# A nanobody against a Miltoncostaea nitroreductase/quinone reductase family protein

The starting design was a nanobody (VHH) that sat with all three CDR loops against its target, a nitroreductase/quinone reductase family protein from Miltoncostaea. Every structure and binding effect described here was predicted by computation, not measured.

Target sequence: MGMDFTGWNRAVIEEFRANGGHVEEFATRPLVILHSVGAKSGKERLNPLMHLKEDGAIVVFASRAGEDAHPDWYYNVKANPEVEVELGDRTVRGRAEEVTGDERDRIWEEMKTKYPQFAEYEAATSRVIPVVRIHLQG

Starting binder sequence: QVQLQESGGGLVQPGGSLRLSCAASGSTDIGLIMGWYRQAPGKQRELVAAINRSGLTKYADSVKGRFTISRDNAKNTVYLQMNSLKPEDTAVYYCTAADPLIRIQYWGQGTQVTVSS

The predicted pose of the binder on its target:
Amino acid sequence: MGMDFTGWNRAVIEEFRANGGHVEEFATRPLVILHSVGAKSGKERLNPLMHLKEDGAIVVFASRAGEDAHPDWYYNVKANPEVEVELGDRTVRGRAEEVTGDERDRIWEEMKTKYPQFAEYEAATSRVIPVVRIHLQG
Amino acid sequence: QVQLQESGGGLVQPGGSLRLSCAASGSTDIGLIMGWYRQAPGKQRELVAAINRSGLTKYADSVKGRFTISRDNAKNTVYLQMNSLKPEDTAVYYCTAADPLIRIQYWGQGTQVTVSS
């Protein structure tokens, strides 16, 4: 029985867009906004996400409280890997690719080092959190 | 980790008031949405009110106009002022805090509110 985040995400997106990507409440955890296509609905979906930066790419993490499933955006990008990403000052096209194996584990360790709250999340779930690289085309 | 400590529950007559408090401790320097759920016997747990760090609020329709949620960010504490209490408000009230970015939700142990003559 978890909280519905839909209204909160809309408020975060509004502030992100109004301030060149800055959201005061998350100043220590900078965000991007992922645009994906709903796998069932076909509608555009927007998600503010924490990320790691790489040369020509970003890496996002499909974390979600609960034991049943990954967040909807994960399934959306698996079905439709051509996405857009708002970086704060611009929107760029991207292509999503799930990272697996040893590379996934190295990136996950980097994320936990930089943002220790992800270690708390990992300890609270039995689900292996997917790691998704988005190759940026702009 | 985030730990939640509730206080303020009790027995009150219809029409009365109570003020619940919930203090968060631990890893609280991140943007958490805090709030209250309640569960009456034989019913599912339902949202009562929630508030984010910037003060944006959400209320269940059944409590709008009677309950007010507020927070003190410096103390990492959320308050629920419950006025005009009715017997149907009788429930265990659970404090919650949620990290909306990584989708972790933390729960208190609950505090009983009983509205009865």
């Amino acid at each position: 029985m978890g909280m519905d985040f839909t209204g909160w995400n809309r408020a975060v997106i509004e502030e992100f867009r109004a301030n060149g990507g800055h959201v005061e409440e998350f100043a220590t955890r900078p965000l991007v906004i992922l645009h994906s296509v709903g796998a069932k609905s076909g509608k555009e979906r927007l998600n503010p996400l924490m990320h790691l930066k790489e040369d020509g790419a970003i890496v996002v993490f499909a974390s979600r409280a609960g034991e049943d499933a990954h967040p909807d955006w994960y399934y959306n990008v698996k079905a439709n890997p051509e996405v857009e990403v708002e970086l704060g000052d611009r929107t760029v096209r991207g292509r999503a690719e799930e990272v697996t194996g040893d590379e996934r584990d190295r990136i996950w360790e980097e994320m936990k080092t930089k943002y220790p709250q992800f270690a708390e999340y990992e300890a609270a779930t039995s689900r292996v959190i997917p790691v998704v690289r988005i190759h940026l085309q702009g | 980790q985030v730990q939640l400590q509730e206080s303020g529950g009790g027995l009150v007559q219809p029409g009365g008031s109570l003020r619940l408090s919930c203090a968060a401790s631990g890893s609280t320097d991140i943007g958490l949405i805090m709030g209250w759920y309640r569960q009456a016997p034989g019913k599912q747990r339902e949202l009562v009110a929630a508030i984010n760090r910037s003060g944006l609020t959400k209320y269940a329709d059944s409590v709008k106009g009677r309950f007010t949620i507020s927070r003190d960010n410096a103390k990492n504490t959320v308050y629920l002022q419950m006025n005009s209490l009715k017997p149907e408000d009788t429930a265990v009230y659970y404090c919650t805090a949620a990290d909306p970015l990584i989708r972790i939700q933390y729960w208190g142990q609950g505090t009983q509110v009983t509205v009865s003559s």

Numbering runs sequentially along each chain, without an antibody scheme. The binder's Ile33 and Ala98 lay against target Met3 and Phe5, while CDR2 gathered around target Trp8. In CDR3, Asp99 formed a salt bridge with target Arg29, and Leu101 reached target Phe26, Leu31 and Met50. Binder Ile102, Ile104 and Tyr106 followed the target helix from Gln117 to Tyr121. Each trial mutated the incumbent, the best binder so far, and was compared with it.

## CDR3 and the target's aromatic residues

In trial 1, Pro100Ile left predicted affinity essentially unchanged. Proline had rested against target Phe5 and Phe26, and isoleucine also reached target Trp8. The added nonpolar contact brought no evident benefit, and the starting design remained the incumbent.

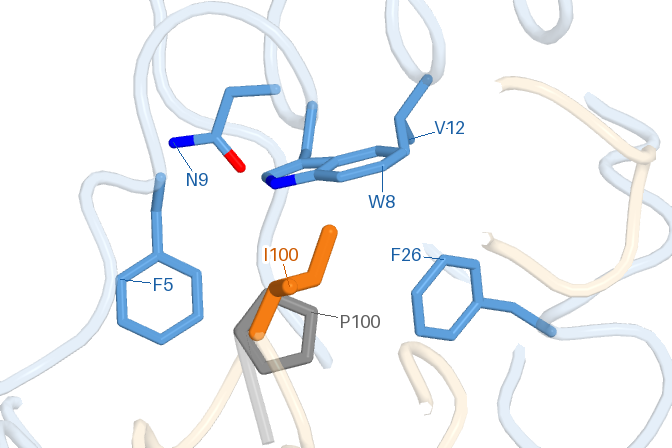
Pro100Ile beside target Phe5, Trp8 and Phe26, with the old side chain gray, the new one orange and target residues blue. Only one of the repeated predictions is pictured each time, with dashes for its possible hydrogen bonds; only those that persist from model to model count as bonds in the text.

Trial 2, Pro100Gln, was predicted to strengthen binding and became the incumbent. Glutamine touched the same aromatic rings as isoleucine but also hydrogen-bonded to target Asn9 and the backbone of target Trp8. Binder Ile30 gained contact with target Gln117. The comparison with isoleucine suggests that the polar amide made the difference.

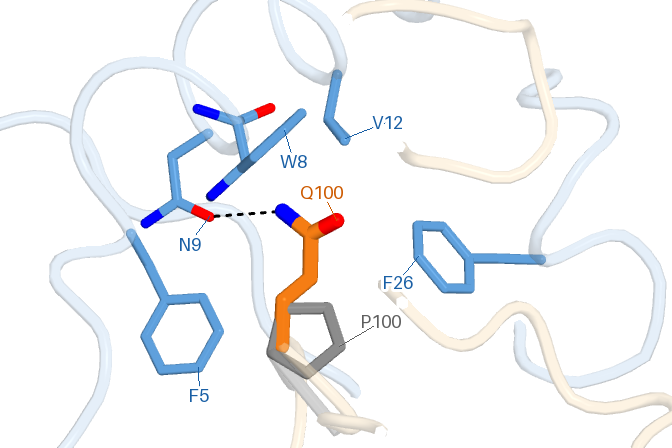
Pro100Gln beside target Phe5, Trp8, Asn9 and Phe26.

Ile104Thr, in trial 3, made little difference to predicted binding and was not kept. Isoleucine had lain against target Glu120 and Tyr121, whereas the smaller, polar threonine met target Ala65 and Tyr121. Hydrogen bonds elsewhere to target Ser63 and Glu120 disappeared without an apparent net cost.

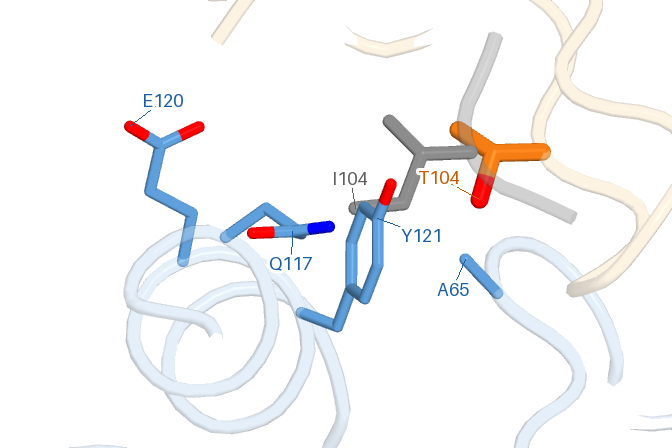
Ile104Thr with target Ala65, Glu120 and Tyr121.

## Around target Arg29 and Arg64

Trial 4 introduced Ile51Trp+Asp99Phe, and predicted affinity decreased sharply. Binder Ile51 had only grazed target Trp8, while Asp99 had paired with target Arg29. The mutant could not be placed reliably, so its contacts were unknown. Phenylalanine cannot form that salt bridge, but the bulky tryptophan may also have contributed.

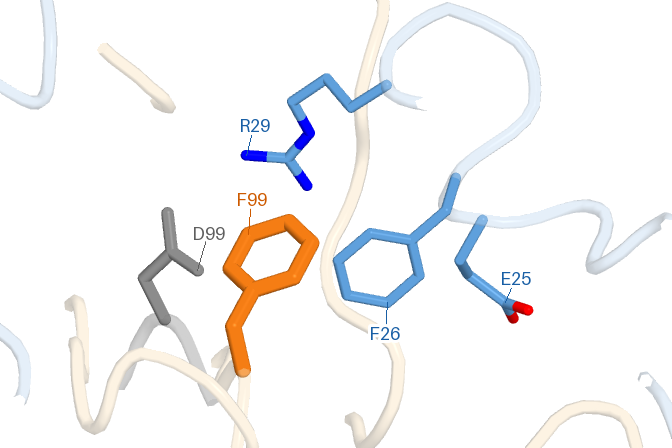
Asp99Phe with target Glu25, Phe26 and Arg29.

Gly31Leu+Arg103Glu, in trial 5, was predicted to weaken binding greatly. Binder Gly31 had brushed target Glu25, Phe26 and Arg29. Binder Arg103 had touched target Phe5 and Arg64 and shared a backbone hydrogen bond with target Ala65. Although glutamate might seem a good partner for Arg64, no dependable pose emerged, and the effects of the mutations could not be separated. Neither this pair nor the previous one was kept.

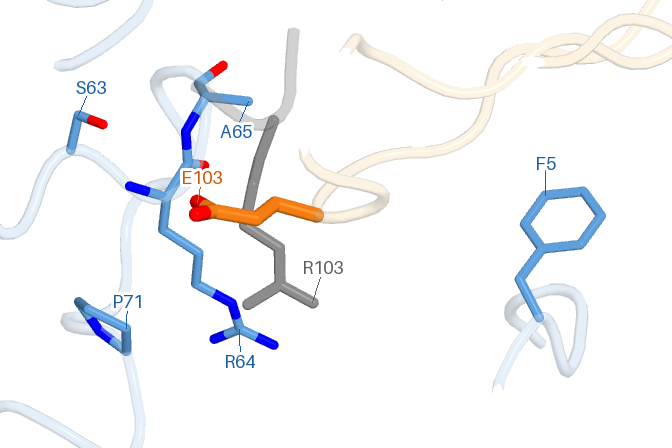
Arg103Glu with target Phe5, Arg64 and Ala65.

With Arg103Gly in trial 6, predicted affinity increased, and the mutation joined Pro100Gln in the incumbent. Glycine gave up arginine's side-chain contacts but preserved the backbone bond to target Ala65. Removing a positive charge beside target Arg64 plausibly relieved repulsion, and glycine's flexibility may have helped the loop settle. Elsewhere, binder Lys58 gained a salt bridge to target Asp4, Leu56 a backbone hydrogen bond to target Trp8, and Ile102 contact with target Met50.

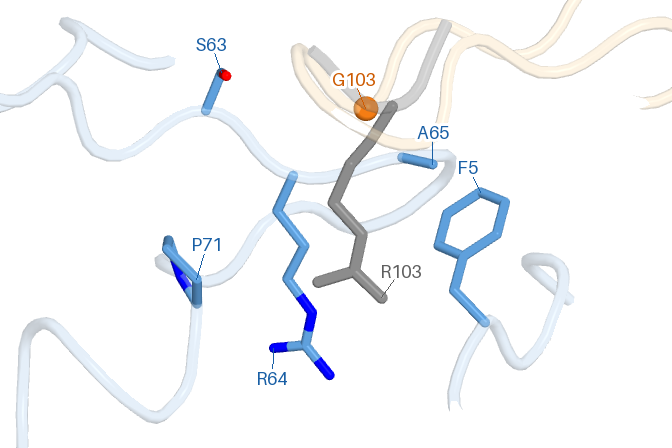
Arg103Gly with target Phe5, Ser63, Arg64 and Ala65.

## CDR1 and CDR2 near target Trp8

Trial 7, Ile33Trp, caused a large decrease in predicted affinity and was discarded. Isoleucine had nestled against target Met3, Phe5 and Trp8, while the mutant had no trustworthy placement. The indole ring may have been too large for that space.

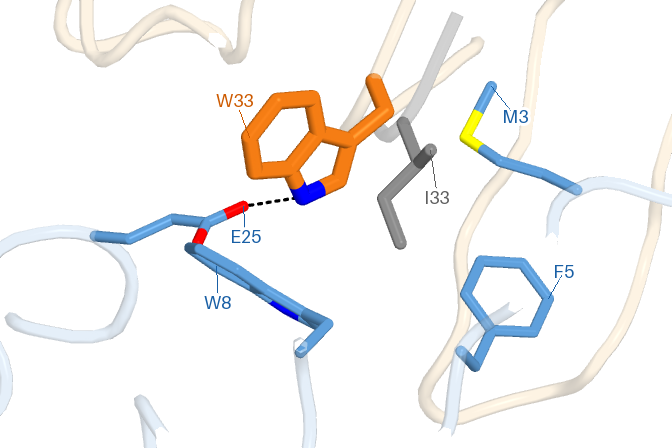
Ile33Trp beside target Met3, Phe5 and Trp8.

After Ser54Thr in trial 8, predicted binding held level and the incumbent stood. Neither side chain made lasting contact with the target, so the added methyl group probably had little to act on. A new contact between binder Tyr106 and target Glu120 brought no clear gain.

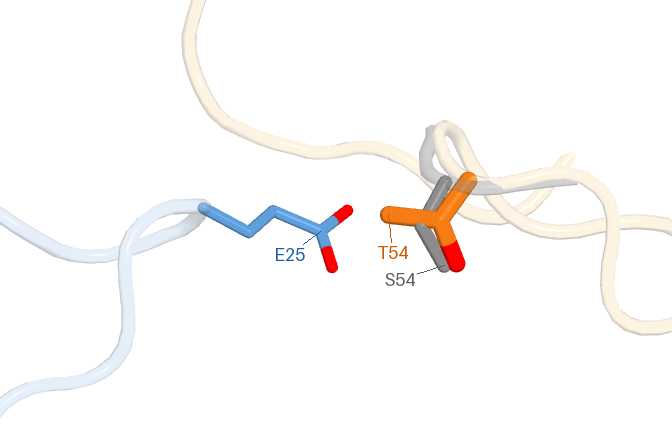
Ser54Thr with target Glu25.

Trial 9 tested Asn52Ser, which was predicted to be neutral for binding and was not adopted. Asparagine had leaned on target Trp8, and the shorter serine scarcely reached it. This particular contact therefore seemed dispensable.

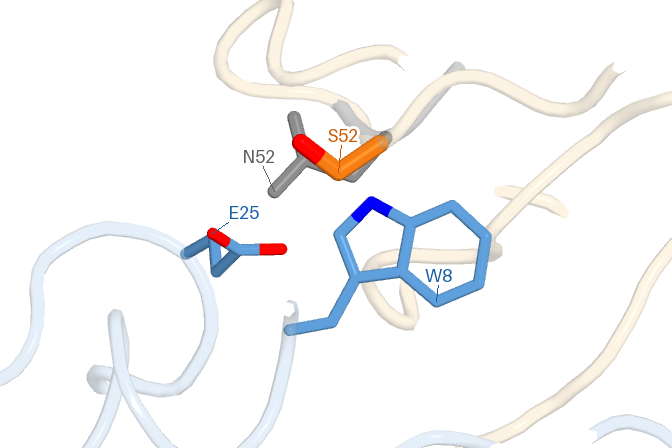
Asn52Ser with target Trp8 and Glu25.

## The beginning of CDR3

Ala98Tyr, in trial 10, was predicted to weaken binding substantially. Tyrosine retained alanine's contacts with target Met3 and Phe5 and extended to target Ala65. Binder Tyr37 gained contact with target Met3, but Ile33 lost it, and Ala50 parted from target Trp8. The large ring probably disturbed the surrounding fit.

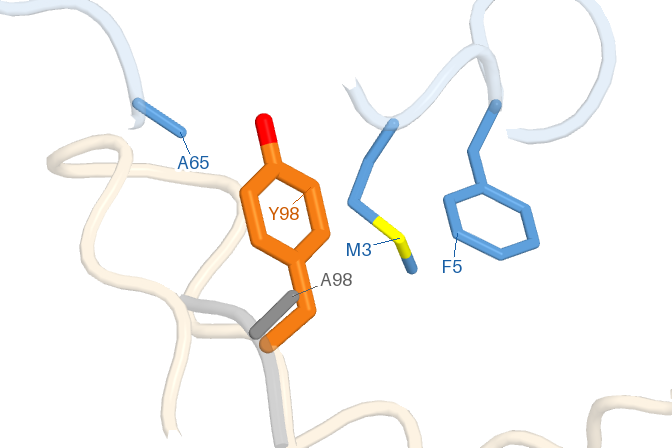
Ala98Tyr with target Met3, Phe5 and Ala65.

In trial 11, Asp99Trp decreased predicted affinity steeply. The salt bridge to target Arg29 gave way to a contact with target Ala65, and binder Ala50 and Leu56 lost interactions with target Trp8. The binder's own Asp29 now paired with target Arg29, but apparently could not compensate.

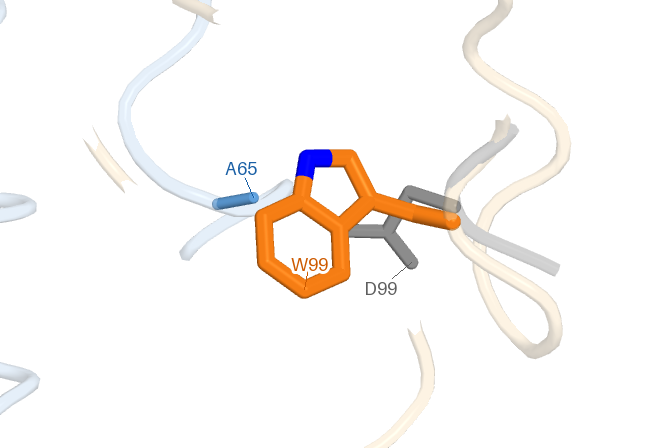
Asp99Trp with target Ala65, the old binder overlaid on the new pose.

Trial 12 made Asp99Tyr, and binding was predicted to be much weaker. Tyrosine only skimmed target Phe5, the binder shifted, and its Lys58 lost the salt bridge to target Asp4. Both single substitutions at position 99 suggested that pairing aspartate with target Arg29 helped hold the wider interface in place. Nothing from trials 10 to 12 was carried forward.

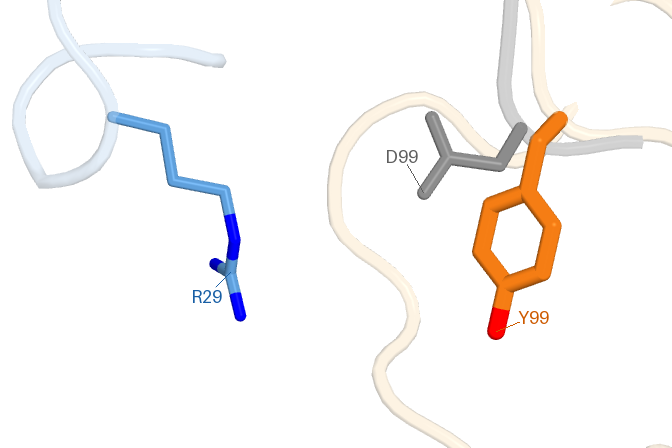
Asp99Tyr with target Arg29.

## Across the loops, from target Glu25 to Tyr121

Arg53Tyr+Tyr106Asn, in trial 13, left predicted affinity about where it was, so the incumbent stayed. Tyrosine at 53 touched target Glu25 as arginine had, while asparagine at 106 lost the hydrogen bond to target Glu120. Binder Asp29 gained hydrogen bonds to target Thr28, and binder Gln1 and Leu56 lost their backbone bonds to the target. Gains and losses may have cancelled.

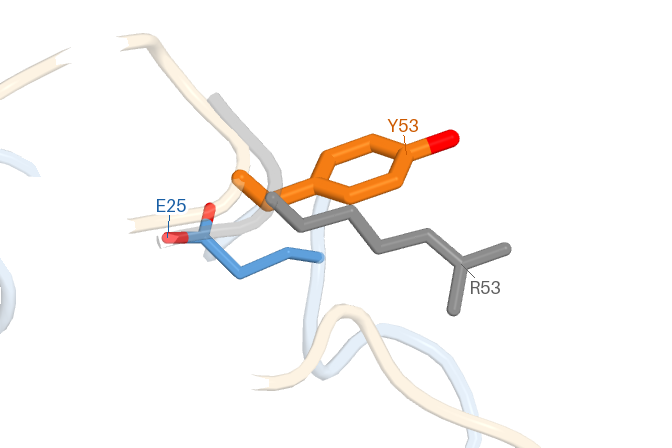
Arg53Tyr with target Glu25.

Trial 14 combined Gly31Glu+Asp99Leu, which was predicted to weaken binding severely and was dropped. Where glycine had made little contact, glutamate touched target Phe26 and paired with target Arg29, but sat near the similarly charged target Glu25. Leucine at 99 met target Tyr121 in place of the original salt bridge, and binder Leu101 lost target Arg29 and Met50. Either mutation could have been responsible, though the result matched the other replacements of Asp99.

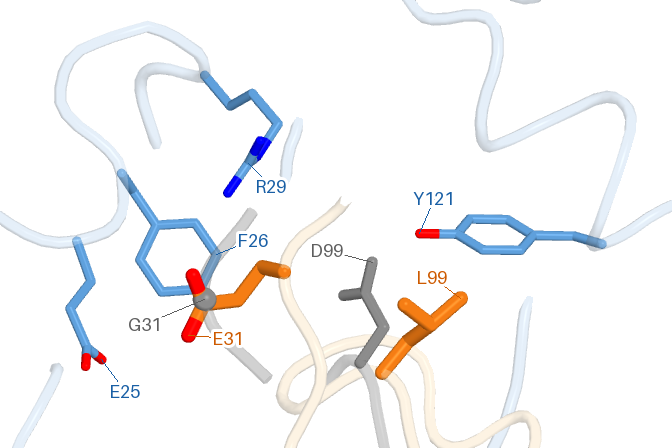
Gly31Glu+Asp99Leu with target Glu25, Phe26, Arg29 and Tyr121.

With Ile33Thr in trial 15, predicted affinity decreased markedly, and isoleucine was retained. Threonine still touched target Met3, Phe5 and Trp8, but a smaller, polar side chain probably suited this hydrophobic patch less well. Binder Lys58 also traded its salt bridge with target Asp4 for a hydrogen bond to that residue's backbone, and Leu56 lost its bond to target Trp8.

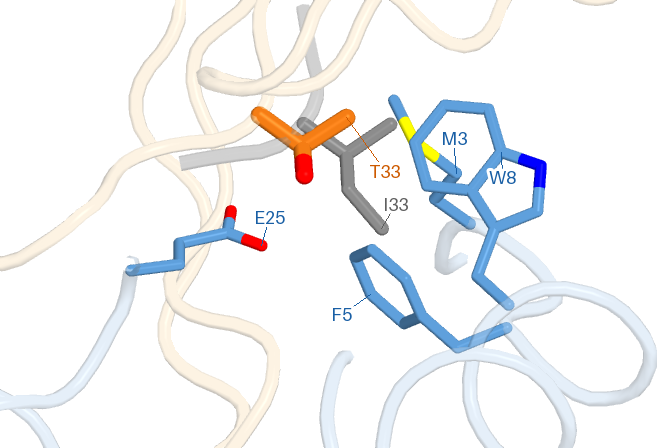
Ile33Thr beside target Met3, Phe5 and Trp8.

Trial 16, Thr28Val+Ile104Leu, was predicted to strengthen binding and became the incumbent. Binder position 28 had no persistent target contact before or after, and leucine lay against target Glu120 and Tyr121 just as isoleucine had. The contacts did not explain the gain, and neither mutation was tested alone.

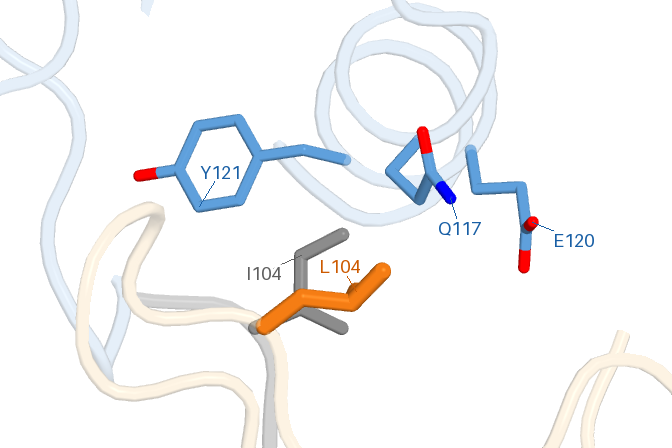
Ile104Leu with target Gln117, Glu120 and Tyr121.

## The resulting interface

The best design overall carried Thr28Val+Pro100Gln+Arg103Gly+Ile104Leu. It was predicted to bind far more strongly than the starting nanobody, through a confidently modelled interface.

Final binder sequence: QVQLQESGGGLVQPGGSLRLSCAASGSVDIGLIMGWYRQAPGKQRELVAAINRSGLTKYADSVKGRFTISRDNAKNTVYLQMNSLKPEDTAVYYCTAADQLIGLQYWGQGTQVTVSS

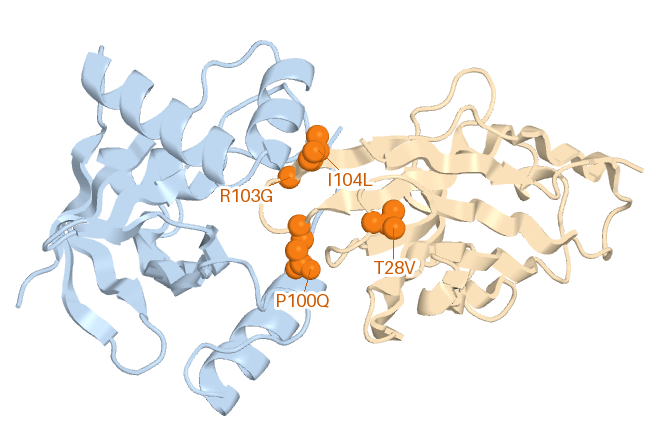
The whole final complex, with the target pale blue, the binder pale orange and side chains that differ from the start as orange spheres.

## What this target wants from a binder

The predictions favor close-fitting nonpolar side chains over target Met3, Phe5 and Trp8. Binder position 33 preferred isoleucine to both a larger ring and a smaller polar residue, and position 98 preferred alanine to tyrosine. At position 100 they favor glutamine, which combines aromatic contacts with hydrogen bonding. Its bond to target Asn9 persisted in the final design, although its contacts with target Trp8 did not.

They also favor matched charges: aspartate at binder position 99 facing target Arg29, and glycine over arginine at 103, beside target Arg64. Binder Leu101 and Ile102 supplied hydrophobic contact and Lys58 paired with target Asp4, but these positions were never varied. Leucine at 104 was favored together with valine at 28, while positions 52 and 54 tolerated conservative changes.

The changes to avoid, on these predictions, are bulky rings at binder positions 33 and 98, threonine at 33, and hydrophobic or aromatic replacements for Asp99. Every design lacking that aspartate had much lower predicted affinity, even when another acidic residue reached target Arg29.